# Redesigning a nanobody against a Leptospira PilZ domain-containing protein

The target is a PilZ domain-containing protein from Leptospira.

Target sequence: MMTQSPIHILPRKRTRFRATVVSILSHKNPEQSRILLQDICLLISGKSIIQSQLFYLSRKFSSMNLKSGDEVEFDARIKPDRKGLSSNSIRLNYPTKIFRYSPGKERLLF

Starting nanobody, numbered sequentially along the chain: QVQLQESGGGLVQPGGSLRLSCAASGTTSPLPYVGWYRQAPGKERELVASIIINGSTNYAESVEGRFTISRDNVKNTLYLQMNSLKPEDTAMYYCRDEFEDSWGQGTQVTVSS

In silico complex, binder last:
Amino acid sequence: MMTQSPIHILPRKRTRFRATVVSILSHKNPEQSRILLQDICLLISGKSIIQSQLFYLSRKFSSMNLKSGDEVEFDARIKPDRKGLSSNSIRLNYPTKIFRYSPGKERLLF
Amino acid sequence: QVQLQESGGGLVQPGGSLRLSCAASGTTSPLPYVGWYRQAPGKERELVASIIINGSTNYAESVEGRFTISRDNVKNTLYLQMNSLKPEDTAMYYCRDEFEDSWGQGTQVTVSS
Repeated sequence: MMTQSPIHILPRKRTRFRATVVSILSHKNPEQSRILLQDICLLISGKSIIQSQLFYLSRKFSSMNLKSGDEVEFDARIKPDRKGLSSNSIRLNYPTKIFRYSPGKERLLF
Repeated sequence: QVQLQESGGGLVQPGGSLRLSCAASGTTSPLPYVGWYRQAPGKERELVASIIINGSTNYAESVEGRFTISRDNVKNTLYLQMNSLKPEDTAMYYCRDEFEDSWGQGTQVTVSS
């Protein structure tokens, strides 16, 4: 089970997260393709806040040649998830400044 | 447009097994990301298991080792094999198309002696 009522104790401003890429999910309409991220954590604390979330496969994501198992960092805003399972469900909106982490190597900013 | 229909629920004794099915209609393409959820009386709906089109799976800790999610991309059908059922598994079970965010109507599973 994820943490307790996370929205009232989480940052309201845009902040930085880390997550693991699960898969690129293609759609018949390429503009509707998605990327599935898991283990979404606040970067500074390492606190896991979202088990997984689908994001649209923006050019920022697709230009990075991401693969399953890759780790990414990004800025985003926490919002209530109206389609979530509970009133405390959250999602991340507007991922920007996406960085692909390569362990043991310098950061690559795309 | 895409419609999901669950089946296979029922009454079973503790330690028993059930196999749930979820048939997708209204599309010929395999669903990219689908899952099973459940909701017990007085509780919030929770993820049980999910599977993506490449076959990778994810399970809730409470069911790992006992439940197996699988899919048939030709029939566009999602399955949940539930073994070693416990009274705590009693719930309405729903399939969900995670990609389009649509739900089936649910099938009841009741585990009671």

All structures and effects described here come from computation, and none was measured by experiment.

## 1. Pro32 to Lys

The binder's Pro32, in CDR1, only grazes target Leu25. With Lys in its place, the design ranks better and becomes the current lead. Lys32 lies against Ser26 in a target loop, probably because its long, flexible side chain reaches surface that the compact proline ring cannot.

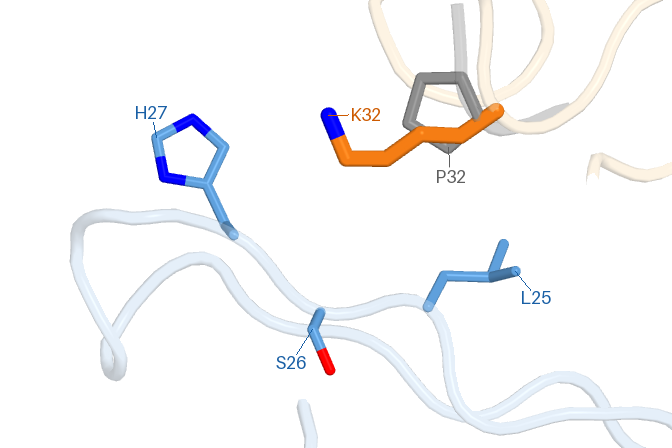
Pro32 to Lys beside target Leu25, Ser26 and His27, with the old side chain in gray, the new one in orange and target residues in blue. Here and below, any dashes link polar atoms that lie close in one sampled model; a bond that most other predictions lack is treated as absent in the text.

## 2. Ser29 to Glu

Ser29, also in the binder's CDR1, has no lasting contact with the target. Changing it to Glu improves the modelled interface, and the current lead now carries both Glu29 and Lys32. Glu29 rests against target Lys28 and forms a salt bridge with it, a pairing of opposite charges that likely accounts for the gain.

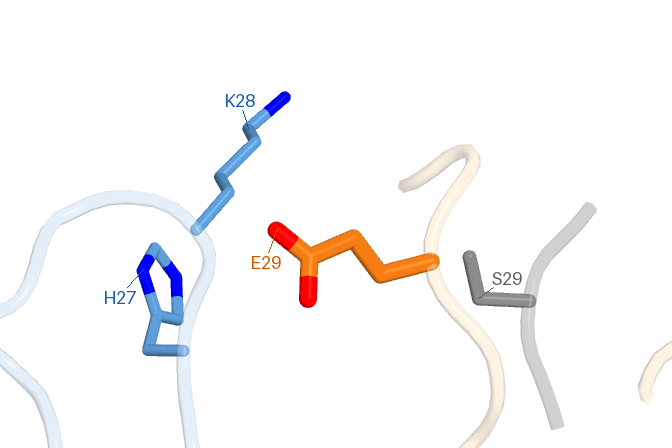
Ser29 to Glu, with target His27 and Lys28.

## 3. Tyr33 to Gln

The binder's Tyr33, in CDR1, covers Leu25, Leu36 and Leu54, a hydrophobic patch on the target's strands. The Gln design ranks far worse. No reliable binding arrangement emerges, which suggests that a neutral amide is a poor substitute for the ring on these leucines.

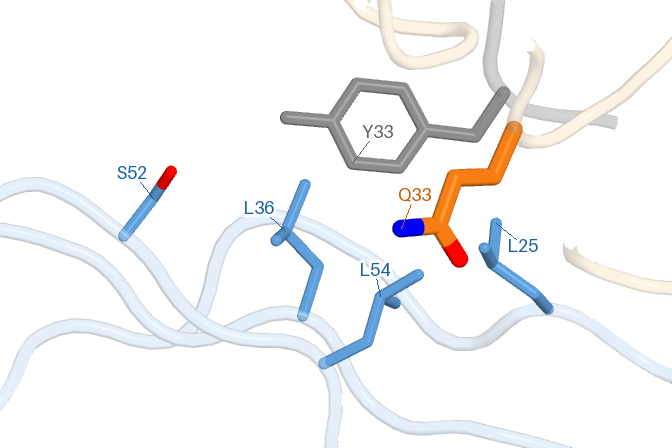
Tyr33 to Gln, with target Leu25, Leu36, Ser52 and Leu54.

## 4. Glu29 to Leu

Here the binder's Glu29, the salt-bridge partner of target Lys28, becomes Leu. Predicted affinity decreases. Like the original serine, Leu29 finds no consistent partner, so the benefit of Glu in this pose probably comes from its charge more than its bulk.

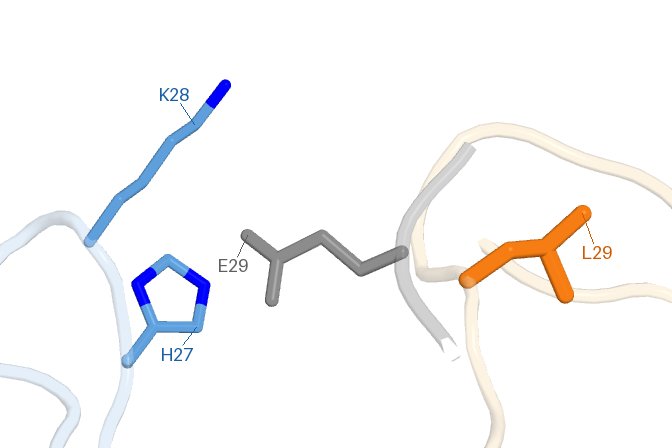
Glu29 to Leu, with target His27 and Lys28.

## 5. Tyr33 to Ser

Ser replaces the binder's Tyr33 over the three target leucines. This design is inferior to the current lead by the score. Ser33 merely brushes Leu25 and seems too small to cover the patch. The binder's Lys32 picks up contact with Leu25, but Glu29 loses target Lys28 and framework Arg45 loses target Leu85.

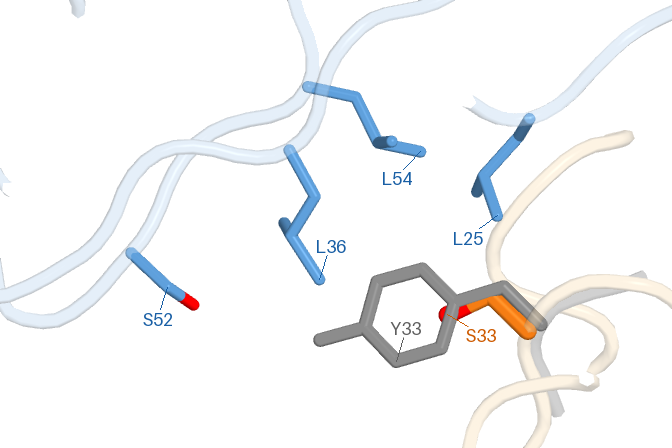
Tyr33 to Ser, with target Leu25, Leu36, Ser52 and Leu54.

## 6. Ile52 to Arg

Ile52, in the binder's CDR2, sits against target Leu36. When it becomes Arg, the design ranks far worse, and the binder cannot be placed on the target with any certainty. A large, charged side chain is plausibly hard to accommodate where two hydrophobic residues meet.

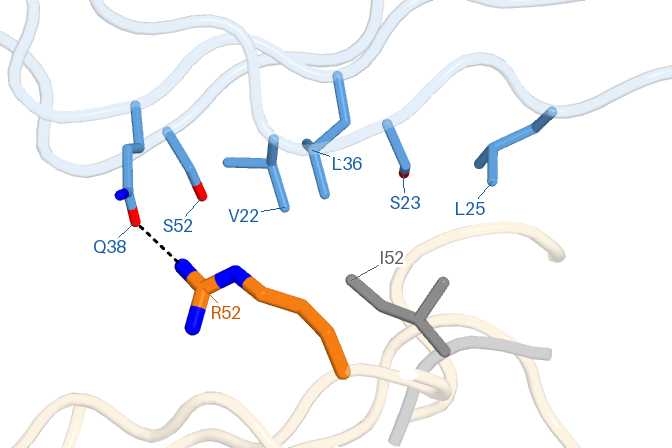
Ile52 to Arg, with target residues including Val22, Leu25, Leu36 and Gln38.

## 7. Tyr33 to Ile

The binder's Tyr33 gives up its place on Leu25, Leu36 and Leu54 to Ile. The modelled interface deteriorates sharply, leaving no dependable pose. Hydrophobicity alone is evidently not enough here, and the short, branched isoleucine may lack the reach or shape of the ring.

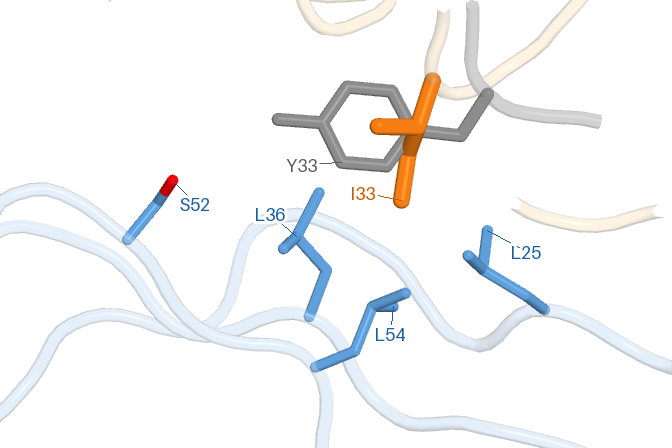
Tyr33 to Ile, with target Leu25, Leu36, Ser52 and Leu54.

## 8. Asp101 to Leu

Asp101, in the binder's CDR3, forms a salt bridge with Lys83 in a target loop. The change to Leu ranks worse. Leu101 still touches Lys83 but cannot complement its charge, the likely cost of the change. Contacts from binder Tyr33 to target Leu25 and from binder Arg45 to target Leu85 also disappear.

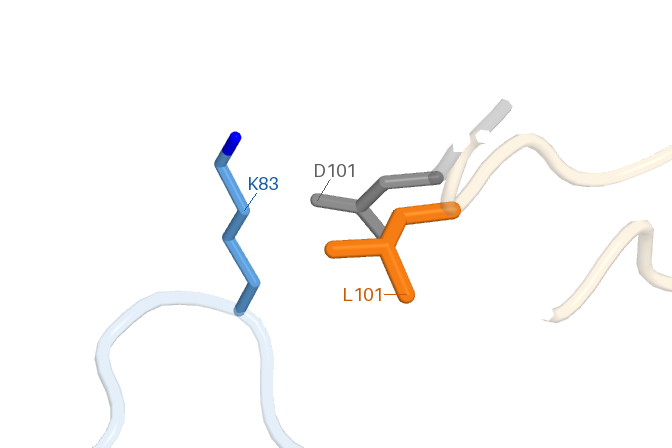
Asp101 to Leu, with target Lys83.

## 9. Glu98 to Leu

The binder's Glu98, in CDR3, makes only glancing contact with target Leu54. With Leu here, predicted affinity decreases steeply. Leu98 gets no better hold on Leu54, and the binder shifts. Its Asn58 gains a hydrogen bond to target Gln51, while Tyr37 and Trp103 leave target Leu85 and Glu29 loses its packing on target Lys28. Glu98 may support the pose indirectly, since its own contact does not explain so large an effect.

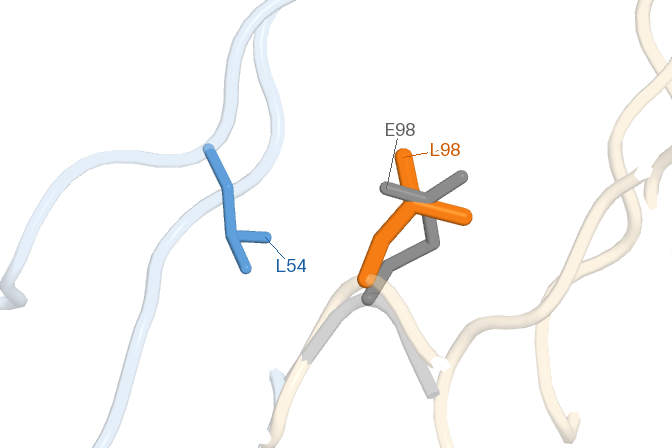
Glu98 to Leu, with target Leu54.

## 10. Phe99 to Asp

Phe99, in the binder's CDR3, nestles against target Leu25, His27 and Arg34, and its backbone hydrogen-bonds to Arg34. The Asp design is far inferior by the score and yields no trustworthy pose. Although Asp could in principle pair with Arg34, that apparently cannot make up for the broad surface of the ring.

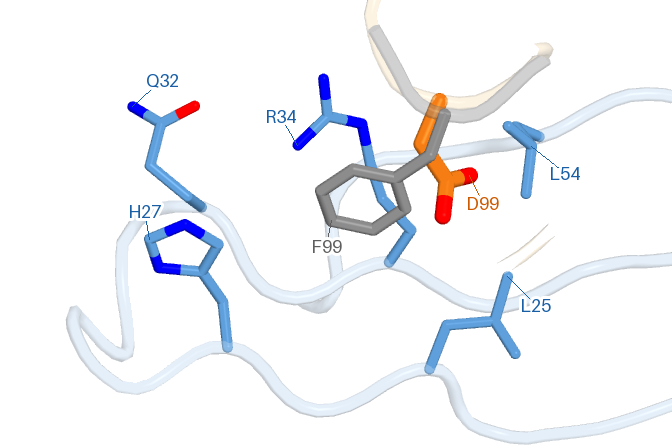
Phe99 to Asp, laid onto the earlier design's pose, with target residues including Leu25, His27, Arg34 and Leu54.

## 11. Tyr33 to Asn

Asn takes the place of the binder's Tyr33 on the leucine patch. The modelled interface deteriorates. Asn33 retains only Leu36, probably being too short to span the patch, and the binder moves. Its Lys32 reaches target Leu25 and its Tyr37 hydrogen-bonds to the backbone of target Lys83 and Gly84, but Glu29 parts from target Lys28 and Glu44 from target Ser86.

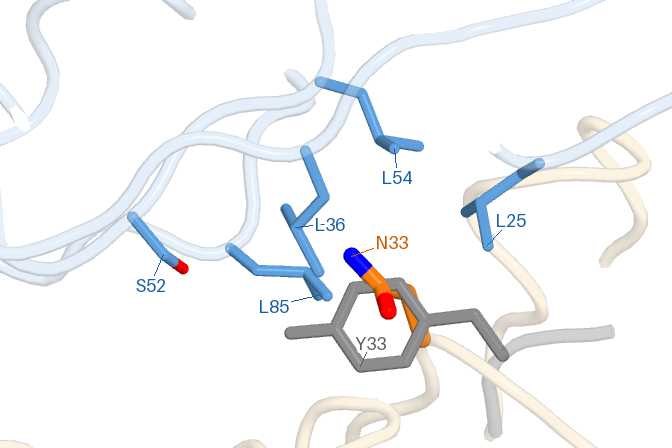
Tyr33 to Asn, with target Leu25, Leu36, Ser52, Leu54 and Leu85.

## 12. Lys32 to Val

In the current lead, the binder's Lys32 leans on target His27. Changing it to Val gives a design that ranks far worse. Val32 settles on target Leu25 in a shifted pose, where binder Leu47, Ile52 and Asn54 gain contacts with target Leu85, Val22 and Gln38, respectively. However, binder Tyr33 loses Leu25, and the Glu29 salt bridge breaks. With both Pro and Val trailing Lys, position 32 appears to benefit from length, positive charge or both.

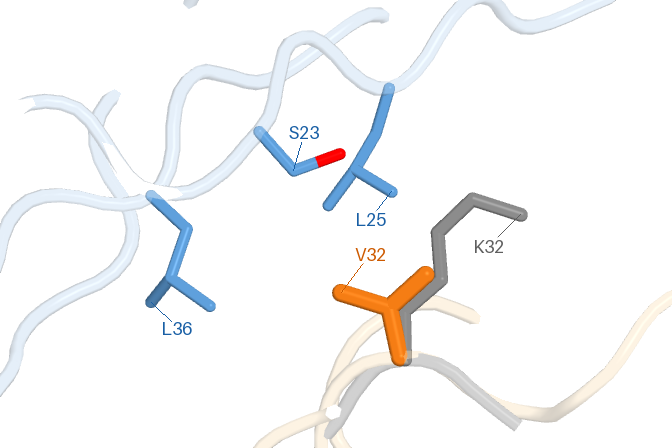
Lys32 to Val, with the old binder laid onto the new pose beside target Ser23, Leu25 and Leu36.

## 13. Phe99 to Tyr

This change adds a hydroxyl to the binder's Phe99, the ring that contacts target Leu25, His27 and Arg34. Predicted affinity decreases greatly. Tyr99 keeps all three neighbours and hydrogen-bonds to the backbone of target Gln32, but the backbone bond to Arg34 is gone, as is the packing of binder Glu29 on target Lys28. The hydroxyl may nudge the ring out of its best position, though the contacts only partly explain the drop.

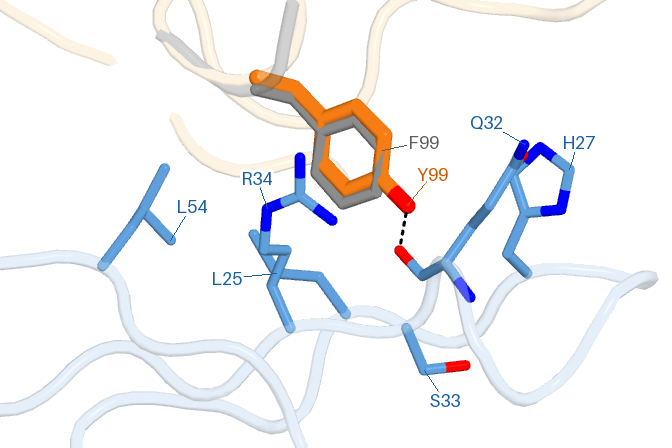
Phe99 to Tyr, with target residues including Leu25, His27, Gln32 and Arg34.

## 14. Glu98 to Ile

The binder's Glu98, at the fringe of target Leu54, becomes Ile. The design ranks worse. Ile98 just skims target Leu54 and Gly84. Binder Arg96 gains hydrogen bonds to the backbone of target Lys83 and Gly84, but Glu29, Tyr37 and Glu44 lose their packing on target Lys28, Leu85 and Ser86, respectively. As with Leu, a hydrophobic side chain seems to add little locally while unsettling other contacts.

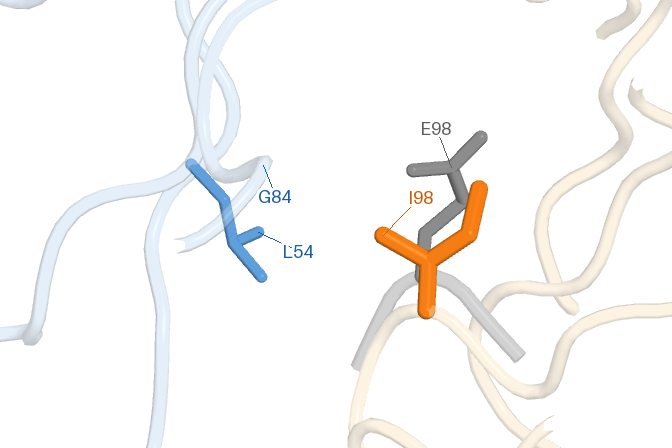
Glu98 to Ile, with target Leu54 and Gly84.

## 15. Tyr33 to Lys

Lys replaces the binder's Tyr33 on target Leu25, Leu36 and Leu54. This design is far superior by the score and becomes the current lead, retaining Glu29 and Lys32.

Lys33 lies along Leu54 and hydrogen-bonds to both the side chain and the backbone of target Ser52. The binder shifts, bringing its Lys32 onto target Leu25, its Ile52 onto target Val22 and its Glu44 into a hydrogen bond with the backbone of target Ser87. Glu29 loses its salt bridge to target Lys28, and Arg45 no longer rests on target Leu85.

Lysine probably suits the site because it combines a long hydrocarbon stem for the leucine with a charged tip that donates hydrogen bonds to the serine. Gln, Ser, Ile and Asn each lack that combination.

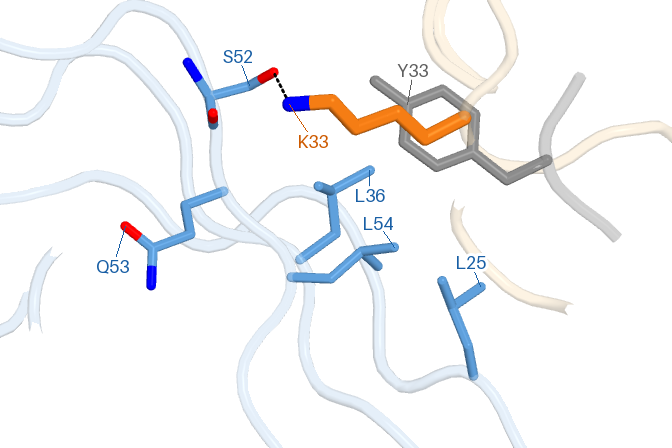
Tyr33 to Lys, with target Leu25, Leu36, Ser52, Gln53 and Leu54.

## 16. Thr28 to Asp

Thr28, in the binder's CDR1, makes no persistent contact with the target. With Asp there, the modelled interface deteriorates severely. Asp28 finds no partner either, yet the pose changes. Binder Lys32, Lys33 and Trp103 gain contacts with target Ser26, Leu36 and Leu85, respectively, while Lys33 loses both bonds to target Ser52 and Glu44 loses its bond to target Ser87. The cause is presumably indirect, perhaps an altered shape of CDR1.

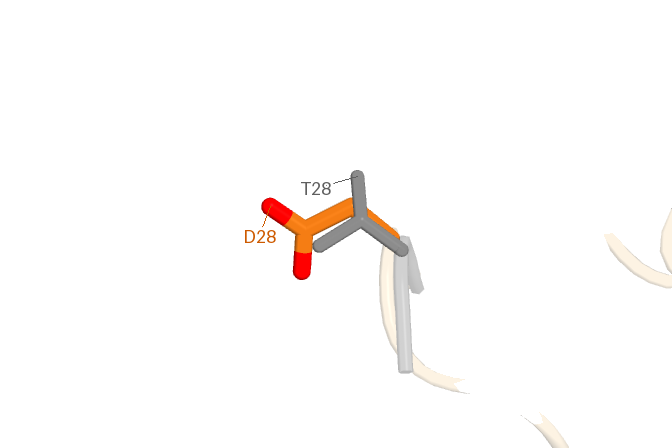
Thr28 to Asp, with the old binder laid onto the new pose and no target residue near enough to be drawn.

## 17. Asp101 to Tyr

The binder's Asp101, still paired with target Lys83, becomes Tyr. The design ranks far worse than the current lead. Tyr101 instead lies against target Arg34 and hydrogen-bonds to it. In the shifted pose, binder Lys32 meets target Ser23, and binder Leu47 and Asn58 meet target Leu85. Meanwhile binder Lys33, Glu44 and Asn54 lose contacts with target Leu54, Ser87 and Val22, respectively. Together with the Leu result, this points to a need for negative charge opposite Lys83.

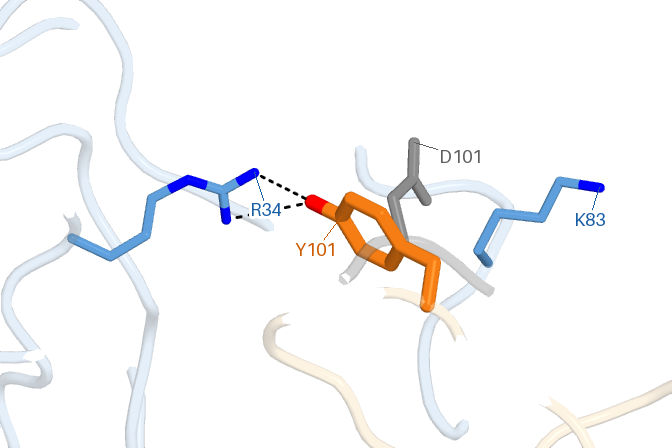
Asp101 to Tyr, with target Arg34 and Lys83.

## 18. Glu98 to Phe

Phe replaces the binder's Glu98, which has only marginal contact with target Leu54. Predicted affinity decreases sharply, and the complex has no well-defined arrangement. All three hydrophobic replacements fall short of Glu, suggesting that its charge or polarity helps organize CDR3, although the target contacts do not show how.

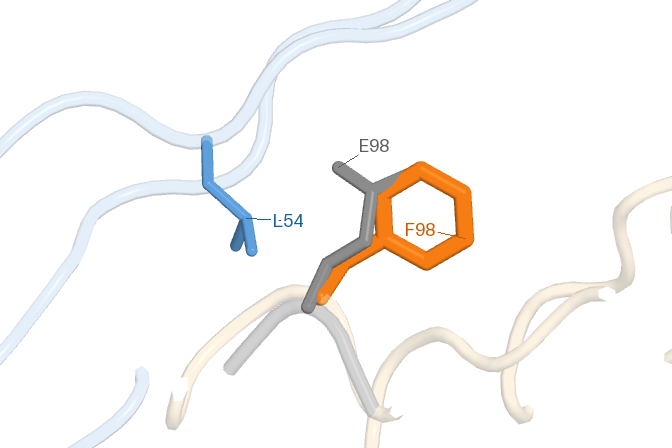
Glu98 to Phe, laid onto the earlier design's pose, with target Leu54.

## The best design

Design 15 is the best overall. It carries Ser29 to Glu, Pro32 to Lys and Tyr33 to Lys, ranks far better than the starting nanobody, and has an interface that is predicted with confidence.

Final sequence: QVQLQESGGGLVQPGGSLRLSCAASGTTEPLKKVGWYRQAPGKERELVASIIINGSTNYAESVEGRFTISRDNVKNTLYLQMNSLKPEDTAMYYCRDEFEDSWGQGTQVTVSS

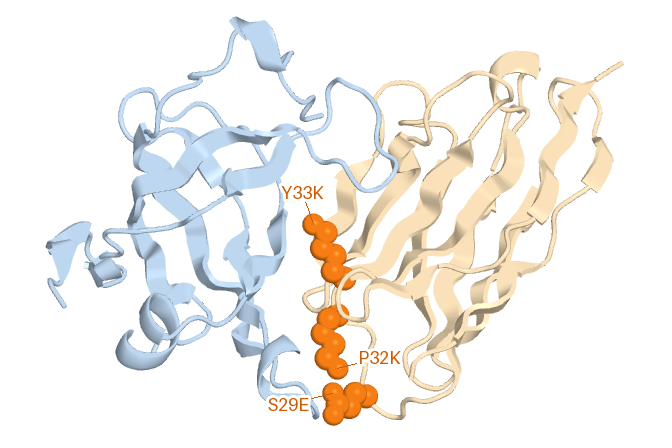
The whole final complex, with the target in pale blue, the binder in pale orange and the side chains that differ from the start as orange spheres.

## What this target wants from a binder

In CDR1, the predictions favor Lys at both 32 and 33. Lys32 covers target Leu25, while Lys33 runs along target Leu54 and hydrogen-bonds to target Ser52. Tyr is the next best choice at 33, ahead of the shorter polar or branched residues tried. Glu29 helps while it can reach target Lys28, but that pairing is absent from the final pose, so its remaining value is uncertain.

In CDR3, they favor Phe99 against target Leu25, His27, Arg34 and Leu54, and the acidic Asp101 opposite target Lys83. In CDR2, they favor the hydrophobic Ile52 over Arg, in a spot bordered by target Val22, Leu36 and Ser52.

Other modelled contacts are untested by any change. Binder Tyr37, Glu44 and Arg45 hold the target loop from Leu85 to Ser87, and Asn54, Thr57 and Asn58 engage target Val22, Gln38 and Gln51. Binder Glu61 and Glu64 meet the target's N-terminus, Glu100 hydrogen-bonds to target His27, and Arg96 sits close to target Lys83 despite their like charges.

The predictions argue against Val at 32, Asp or even Tyr at 99, and removing the charge at 101. They also disfavor hydrophobic residues at 98 and Asp at 28, two binder positions that matter despite having little or no contact with the target.